The target is a bacterial protein containing a PIN domain, a fold commonly found in ribonucleases. Its site combines a largely hydrophobic helical surface with neighboring loops and several charged side chains.

Target sequence: MSTLVIDASVAVKWFLPEPCSINAIRLLDAGHTLLAPDLLFPECGNVLWKRWLRQEMEADVIPALLSDLCRMDVTIVPTYTLTDEASRIAVTWRRSFYDSIYLALAVSFNGRMVTGDEKLCNALKGTALEQRVVMIGDMA

Starting binder, 65 residues: MSKFEELIKKLIELYFKLKEEEKELIEELEKKQGKPLSPEAIQIIKSRFAILFNEAIKEVEEELK

Structure prediction before any mutation:
């Protein structure tokens, strides 16, 4: 049993076939408690919207996939409850405020953020937050 | 639609189906006993549905080899 915070890079893999989609689907089993800030939804919407801009999907797919995201067994935490810790993280480790919201959630629930963002993971190596983040490709 | 895309979509559709069946079973059992199930009973039910989902993941992985 472990607590995992997912970000948009991971959530998108459930609905758009990408490298590590199987790894992301494995997160859905009963061995994990999945959390995300409500920030997840506009971030996923933006990923999908950019794909539409690049002519990689139809416009009506965007609301359909966001509706499916709402059906996933992920506990949604109000982002505003995370901003104090996120401010400290963002300043201390010079990470974006958005990344710091996800990291703040992971710290608050004694869990780990699962992400496809290699630059984020590399930036946290050697810091107190190193064990709070893991690449999706390193999960099972 | 590629084979990979088709199989990923099928896994997510199965996930939603299993979550609905899990919810329905919990509701049926709670109605039958007249009170909420214990956390332990709920975990047992969830674990059984997780086994079914993991079996489907393994089947997809074999087809992708």
């Amino acid at each position: 049993m472990s607590t995992l915070v997912i970000d948009a890079s991971v959530a998108v893999k459930w609905f758009l076939p990408e490298p590590c989609s199987i790894n992301a689907i494995r997160l859905l089993d009963a061995g994990h408690t999945l959390l995300a800030p409500d920030l997840l939804f506009p971030e996923c919407g933006n990923v999908l919207w950019k794909r539409w801009l690049r002519q990689e999907m139809e416009a009506d797919v965007i609301p359909a996939l966001l509706s499916d995201l709402c059906r996933m067994d992920v506990t949604i935490v109000p982002t505003y409850t995370l901003t104090d810790e996120a401010s400290r993280i963002a300043v201390t480790w010079r990470r974006s405020f958005y990344d710091s919201i996800y990291l703040a959630l992971a710290v608050s629930f004694n869990g780990r953020m699962v992400t496809g963002d290699e630059k984020l993971c590399n930036a946290l190596k050697g810091t107190a937050l190193e064990q709070r983040v893991v690449m999706i490709g390193d999960m099972a | 639609m590629s084979k990979f895309e088709e199989l990923i979509k099928k896994l997510i559709e199965l996930y939603f189906k299993l979550k609905e069946e899990e919810k329905e079973l919990i509701e049926e059992l709670e109605k039958k006993q007249g009170k909420p199930l214990s956390p332990e009973a709920i975990q047992i039910i969830k674990s059984r549905f997780a086994i079914l989902f993991n079996e489907a993941i393994k089947e997809v992985e074999e087809e992708l080899k």

The binder's first helix lies across the site, from target Pro17 past Ile25 to Met72 and Asp73, while its second meets target Ile22, Ile25, Arg26 and Leu28. All structures and outcomes here are model predictions, with no experimental check. Each trial mutates the reference, meaning the best design so far.

Trial 1 makes F4Y and I12M in the first helix, where Phe4 rests on target Pro17 and Ser21, and Ile12 on Trp14, Phe15 and Ile25. The pair scores above the starting design and becomes the reference. Tyr4 hydrogen bonds to the target backbone at Glu18, Ser21 and Ile22, while Met12 trades Phe15 for Leu28 and Met72. Either the added hydroxyl or methionine's flexible reach could be responsible.

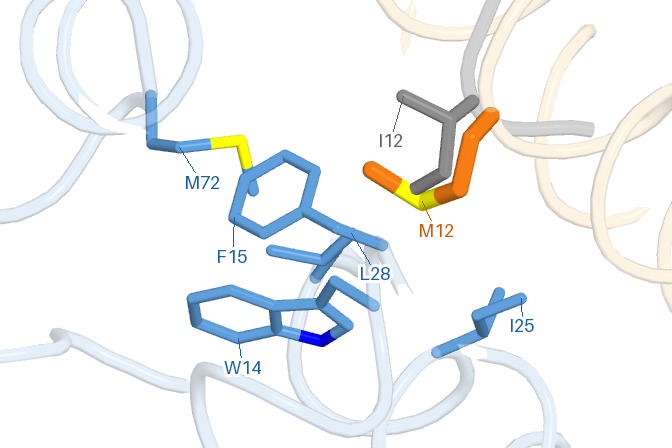
I12M beside target Trp14, Phe15, Ile25, Leu28 and Met72, with the old side chain gray, the new one orange and the target's residues blue. Dashes in these pictures mark polar contacts in a single prediction; the text follows the consensus of the predictions, so the two can differ.

Trial 2 combines I8S and E61I. Binder Ile8 nestles among target Pro17, Ser21, Ile22 and Ile25, and Glu61 touches Ile22 and forms a salt bridge with Arg26. The variant scores far below the reference, and its position on the target is uncertain. Giving up both a hydrophobic contact and a charge pair is a plausible cause.

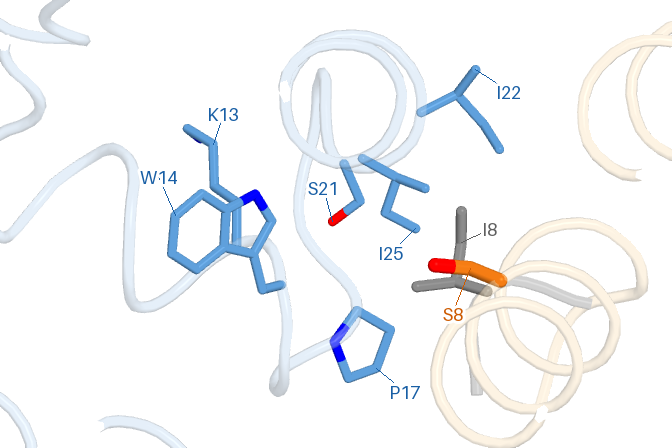
I8S with target Pro17, Ser21, Ile22 and Ile25.

Trial 3 tries Y4F, at the tyrosine bonded to the target backbone, with I57Y, at a second-helix residue lying against target Ile25 and Arg26. Binding is predicted to be much weaker. Phe4 still packs but has no hydroxyl for hydrogen bonding, and Tyr57 keeps Arg26 while losing Ile25. Both losses may matter.

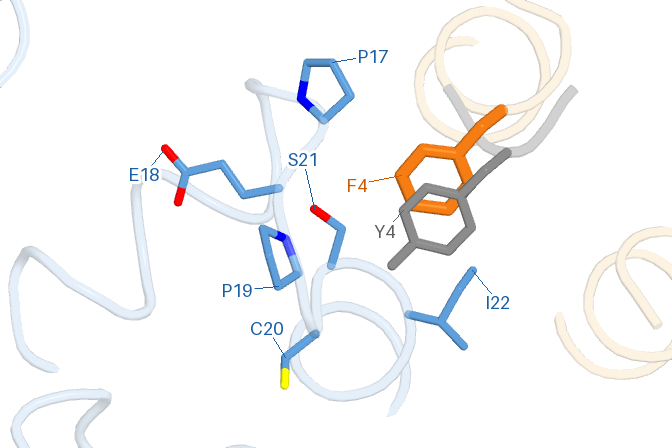
Y4F with the target stretch from Pro17 to Ile22.

In trial 4, N54Q and V60A alter the second helix, where Asn54 contacts target Asp29 and Val60 grazes Ile22. The pair is predicted to be neutral, and the reference stays. Gln54 only brushes Asp29 and Ala60 has no lasting contact, suggesting that both positions are peripheral.

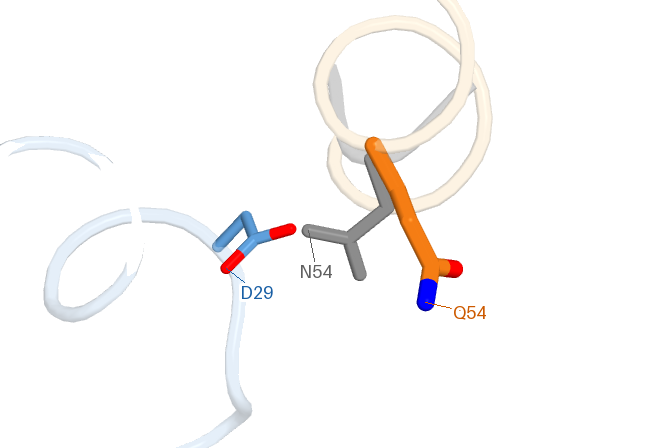
N54Q beside target Asp29.

Trial 5 introduces Y4R and I57R, replacing the tyrosine by target Glu18 and the isoleucine on Ile25 and Arg26. This is expected to reduce affinity. Arg4 loses the backbone hydrogen bonds, and binder Ile8 loses much of its packing. Arg57 gains a salt bridge to target Asp29 but sits near the similarly charged Arg26, which may offset the gain.

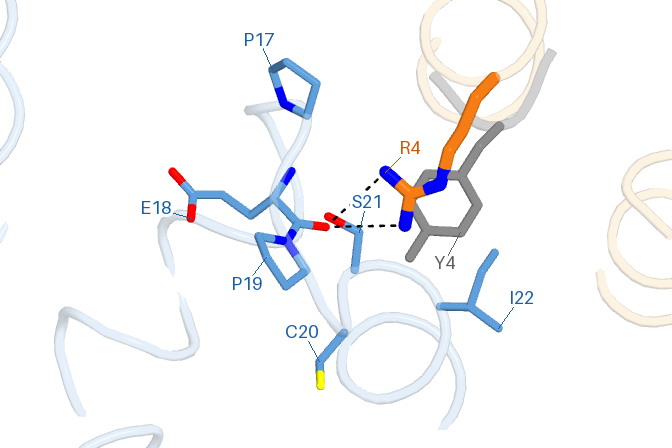
Y4R with target Glu18, Ser21 and Ile22.

Trial 6 pairs I8D with F53W. Binder Ile8 sits between target Pro17 and Ile25, and Phe53 covers Ile25 and Leu28. The design scores far below the reference and has no reliable docked arrangement. A carboxylate is probably costly in such nonpolar surroundings, though the larger tryptophan could also be a poor fit.

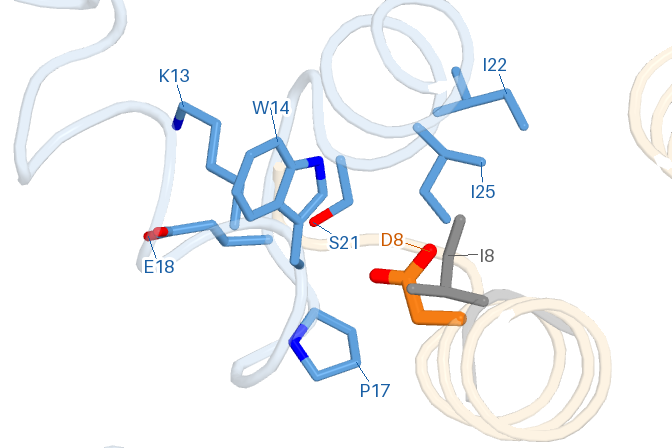
I8D, laid onto the reference pose, with target Pro17, Ser21, Ile22 and Ile25.

F16L and F53A make up trial 7. Binder Phe16 lies against target Phe15, Asp68, Arg71 and Met72, and Phe53 against Ile25 and Leu28. Together the mutations are predicted to be strongly deleterious. Leu16 retains only Asp68 and Arg71, and Ala53 no longer holds any contact, so the likely cost is hydrophobic coverage from both helices.

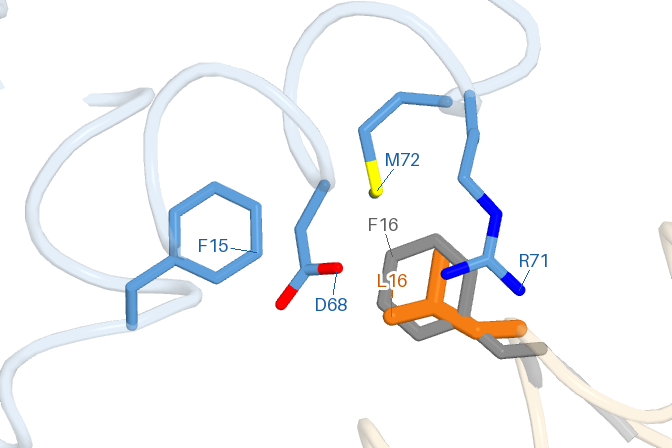
F16L with target Phe15, Asp68, Arg71 and Met72.

Trial 8 brings L11I, at a leucine touching target Ile25, and E61R, at the glutamate paired with target Arg26. The variant is predicted to bind far more weakly, and the model cannot place it with confidence. Arg61 would turn an attraction into a repulsion, although the changed branching at position 11 may contribute.

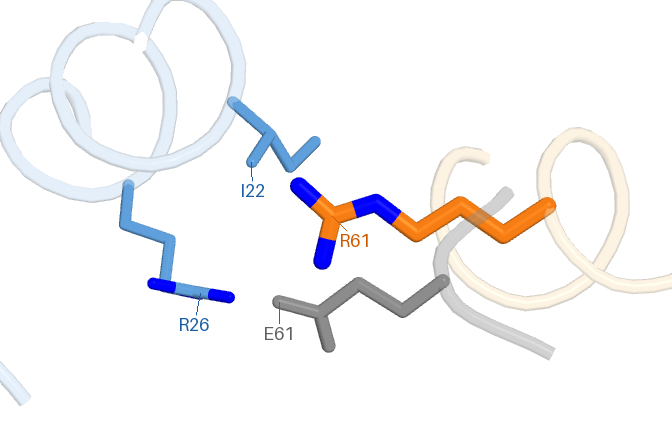
E61R, laid onto the reference pose, with target Ile22 and Arg26.

Trial 9 uses Y4M and F16N to replace the tyrosine bonded near target Glu18 and the ring beside Phe15 and Met72. A large drop in affinity is expected, with no dependable binding geometry. Methionine lacks the hydroxyl and asparagine is small and polar, so both ends of the first helix's grip may suffer.

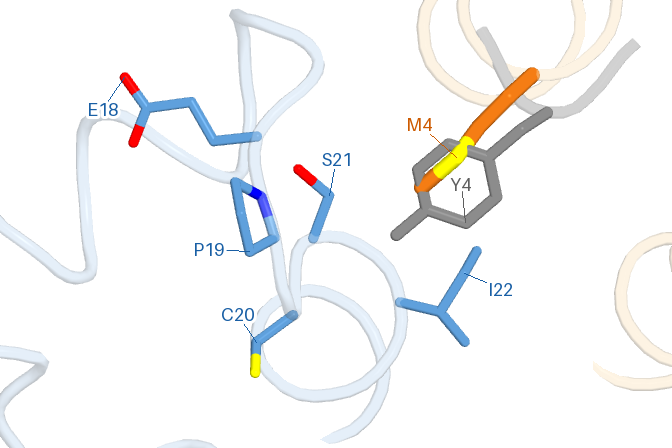
Y4M with the target stretch from Glu18 to Ile22.

Trial 10 makes E5D, at a glutamate touching target Pro17, and F16Y, at the ring among Phe15, Asp68, Arg71 and Met72. It scores below the reference. Asp5 keeps Pro17, but Tyr16 loses Phe15 and Arg71. The hydroxyl may displace the ring, though aspartate's weaker preference for helices could also count.

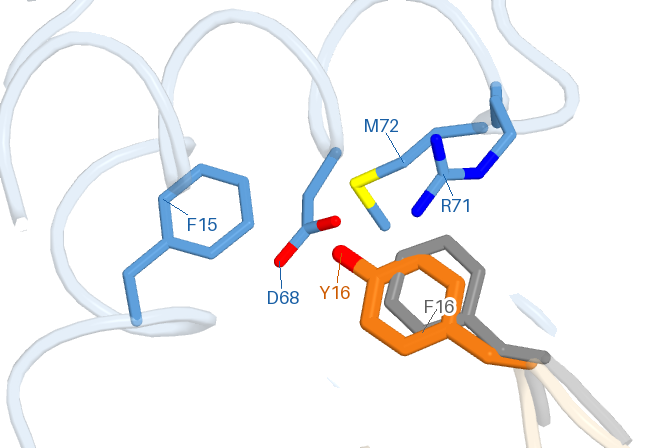
F16Y with target Phe15, Asp68, Arg71 and Met72.

In trial 11, Y4G and E61A replace the tyrosine that bonds to the target backbone and the glutamate that pairs with Arg26. The pair is predicted to be highly deleterious, and the binding mode is left unresolved. Neither small residue can make the original polar interactions, which probably help orient the binder.

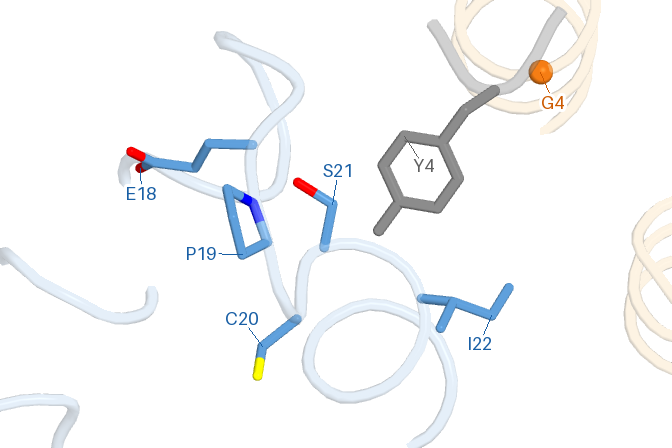
Y4G, laid onto the reference pose, with target Glu18, Ser21 and Ile22.

Trial 12 combines I8F and M12Y. Binder Ile8 touches target Pro17, Ser21, Ile22 and Ile25, and Met12 touches Trp14, Ile25, Leu28 and Met72. The result scores far below the reference. Phe8 reaches Trp14 but leaves Ile22, while Tyr12 hydrogen bonds to Asp68 but abandons Ile25 and Leu28. Binder Phe53 also loses Leu28, suggesting that the rings disturb neighboring packing.

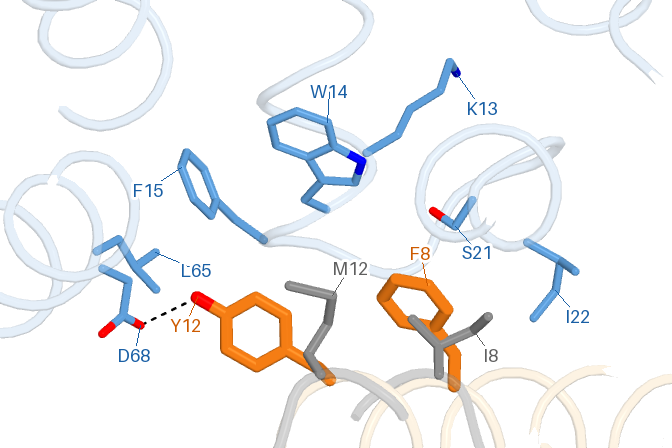
I8F and M12Y with target Trp14, Phe15, Ser21, Ile22 and Asp68.

Trial 13 changes the same two residues, which share target Ile25, with I8E and M12I. Much weaker binding is predicted, and no trustworthy pose emerges. The starting design docks with Ile12, so suspicion falls mainly on the charge at position 8.

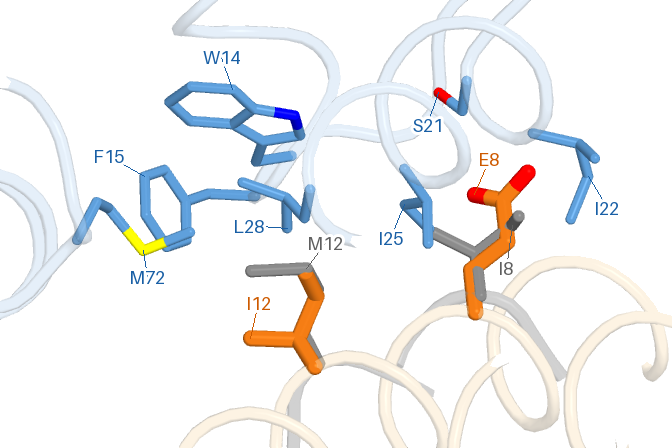
I8E and M12I with target Trp14, Ile22, Ile25, Leu28 and Met72.

Trial 14 tests K9Y and A50G. Binder Lys9 leans on target Pro17, and Ala50 on Ala30. The pair is expected to enhance affinity and becomes the new reference. Tyr9 stays on Pro17, while Gly50 only skims Ala30. Binder Lys46 gains a salt bridge to target Asp73, although binder Glu22 also approaches that negative charge. Aromatic rings often pack well on proline, but neither mutation is tested alone, and the same salt bridge appears in poorer designs.

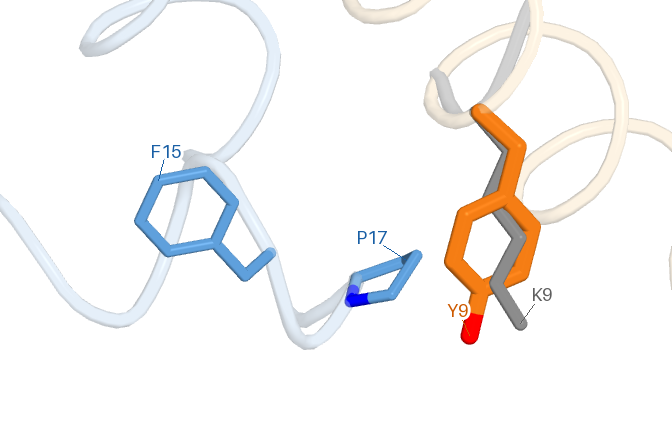
K9Y with target Phe15 and Pro17.

Trial 15 applies I8F and N54Q to this reference, where Ile8 sits between target Pro17 and Ile25 and Asn54 grazes Asp29. The mutations are predicted to be deleterious. Phe8 spreads across target Lys13 to Pro17 but loses Ile22, and binder Met12 loses Met72. Gln54 still hardly touches Asp29 and was part of a neutral pair earlier, so the ring is the likelier cause.

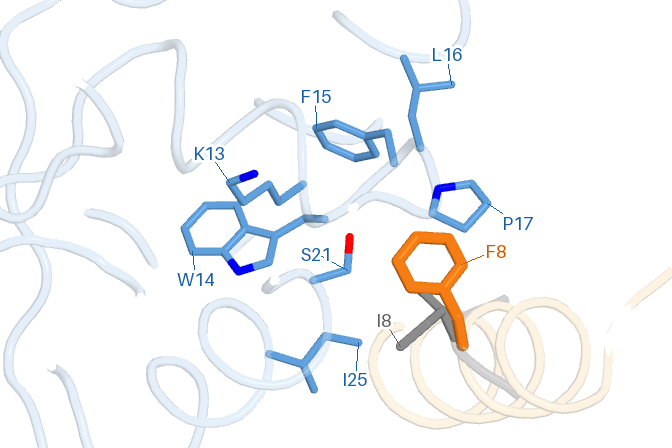
I8F with target Lys13 to Pro17, Ser21 and Ile25.

Trial 16 makes K23R, at a residue with no persistent target contact, and I57V, at the isoleucine on target Ile25. It scores level with the reference, which is kept. Arg23 makes no stable contact either, and Val57 lightly touches Ile22, Ile25 and Arg26. A smaller aliphatic side chain seems tolerable here.

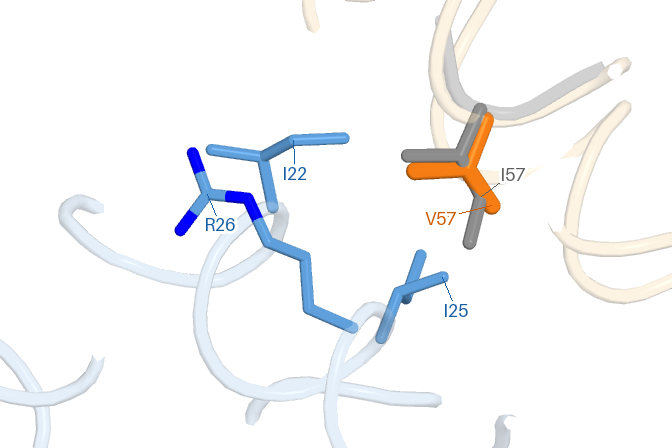
I57V with target Ile22, Ile25 and Arg26.

Trial 17 joins I8F, at the isoleucine between target Pro17 and Ile25, with E63K, at a glutamate without a regular target partner. The variant is predicted to bind much more weakly. Phe8 again spreads toward target Lys13, and binder Tyr4 loses its packing on Ser21 and its hydrogen bond to Ile22, which suggests crowding. Lys63 stays off the target, and the contacts do not clearly explain why the drop exceeds that in trial 15.

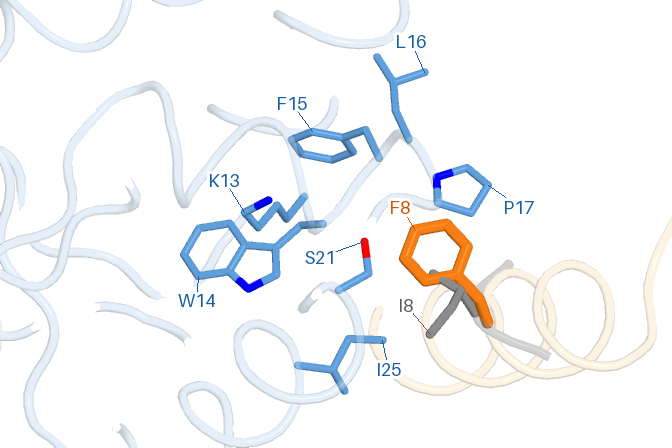
I8F with target Lys13 to Pro17, Ser21 and Ile25.

The best design is that of trial 14, carrying F4Y, K9Y, I12M and A50G. It scores above the start and has a confidently predicted interface.

Final sequence: MSKYEELIYKLMELYFKLKEEEKELIEELEKKQGKPLSPEAIQIIKSRFGILFNEAIKEVEEELK

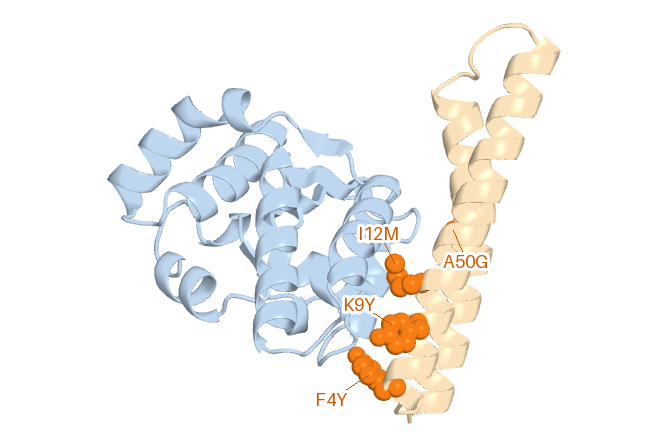
The final complex, with the target pale blue, the binder pale orange and the side chains that differ from the start as orange spheres.

Because every mutation comes in a pair, single-position preferences are inferences. The predictions favor a hydrophobic center on target Ile25, Leu28 and Met72, covered by binder Leu11, Met12, Tyr15, Phe53 and an aliphatic residue at 57. Position 8 appears to need a medium-sized nonpolar side chain, since every variant with serine, an acid or phenylalanine there scores below isoleucine. Phenylalanine suits position 16, beside target Phe15 and Met72, and tyrosine at 9 fits against Pro17.

Around that center, the favored designs keep Tyr4 bonded to the target backbone, Glu61 paired with target Arg26, and Tyr15 and Lys19 engaging target Asp73. Positions 23, 54 and 60 seem to tolerate conservative changes. The predictions argue against losing the Tyr4 hydroxyl or the acid at 61, shrinking the rings at 16 and 53, and putting charge or extra bulk into the center, even when that creates new contacts.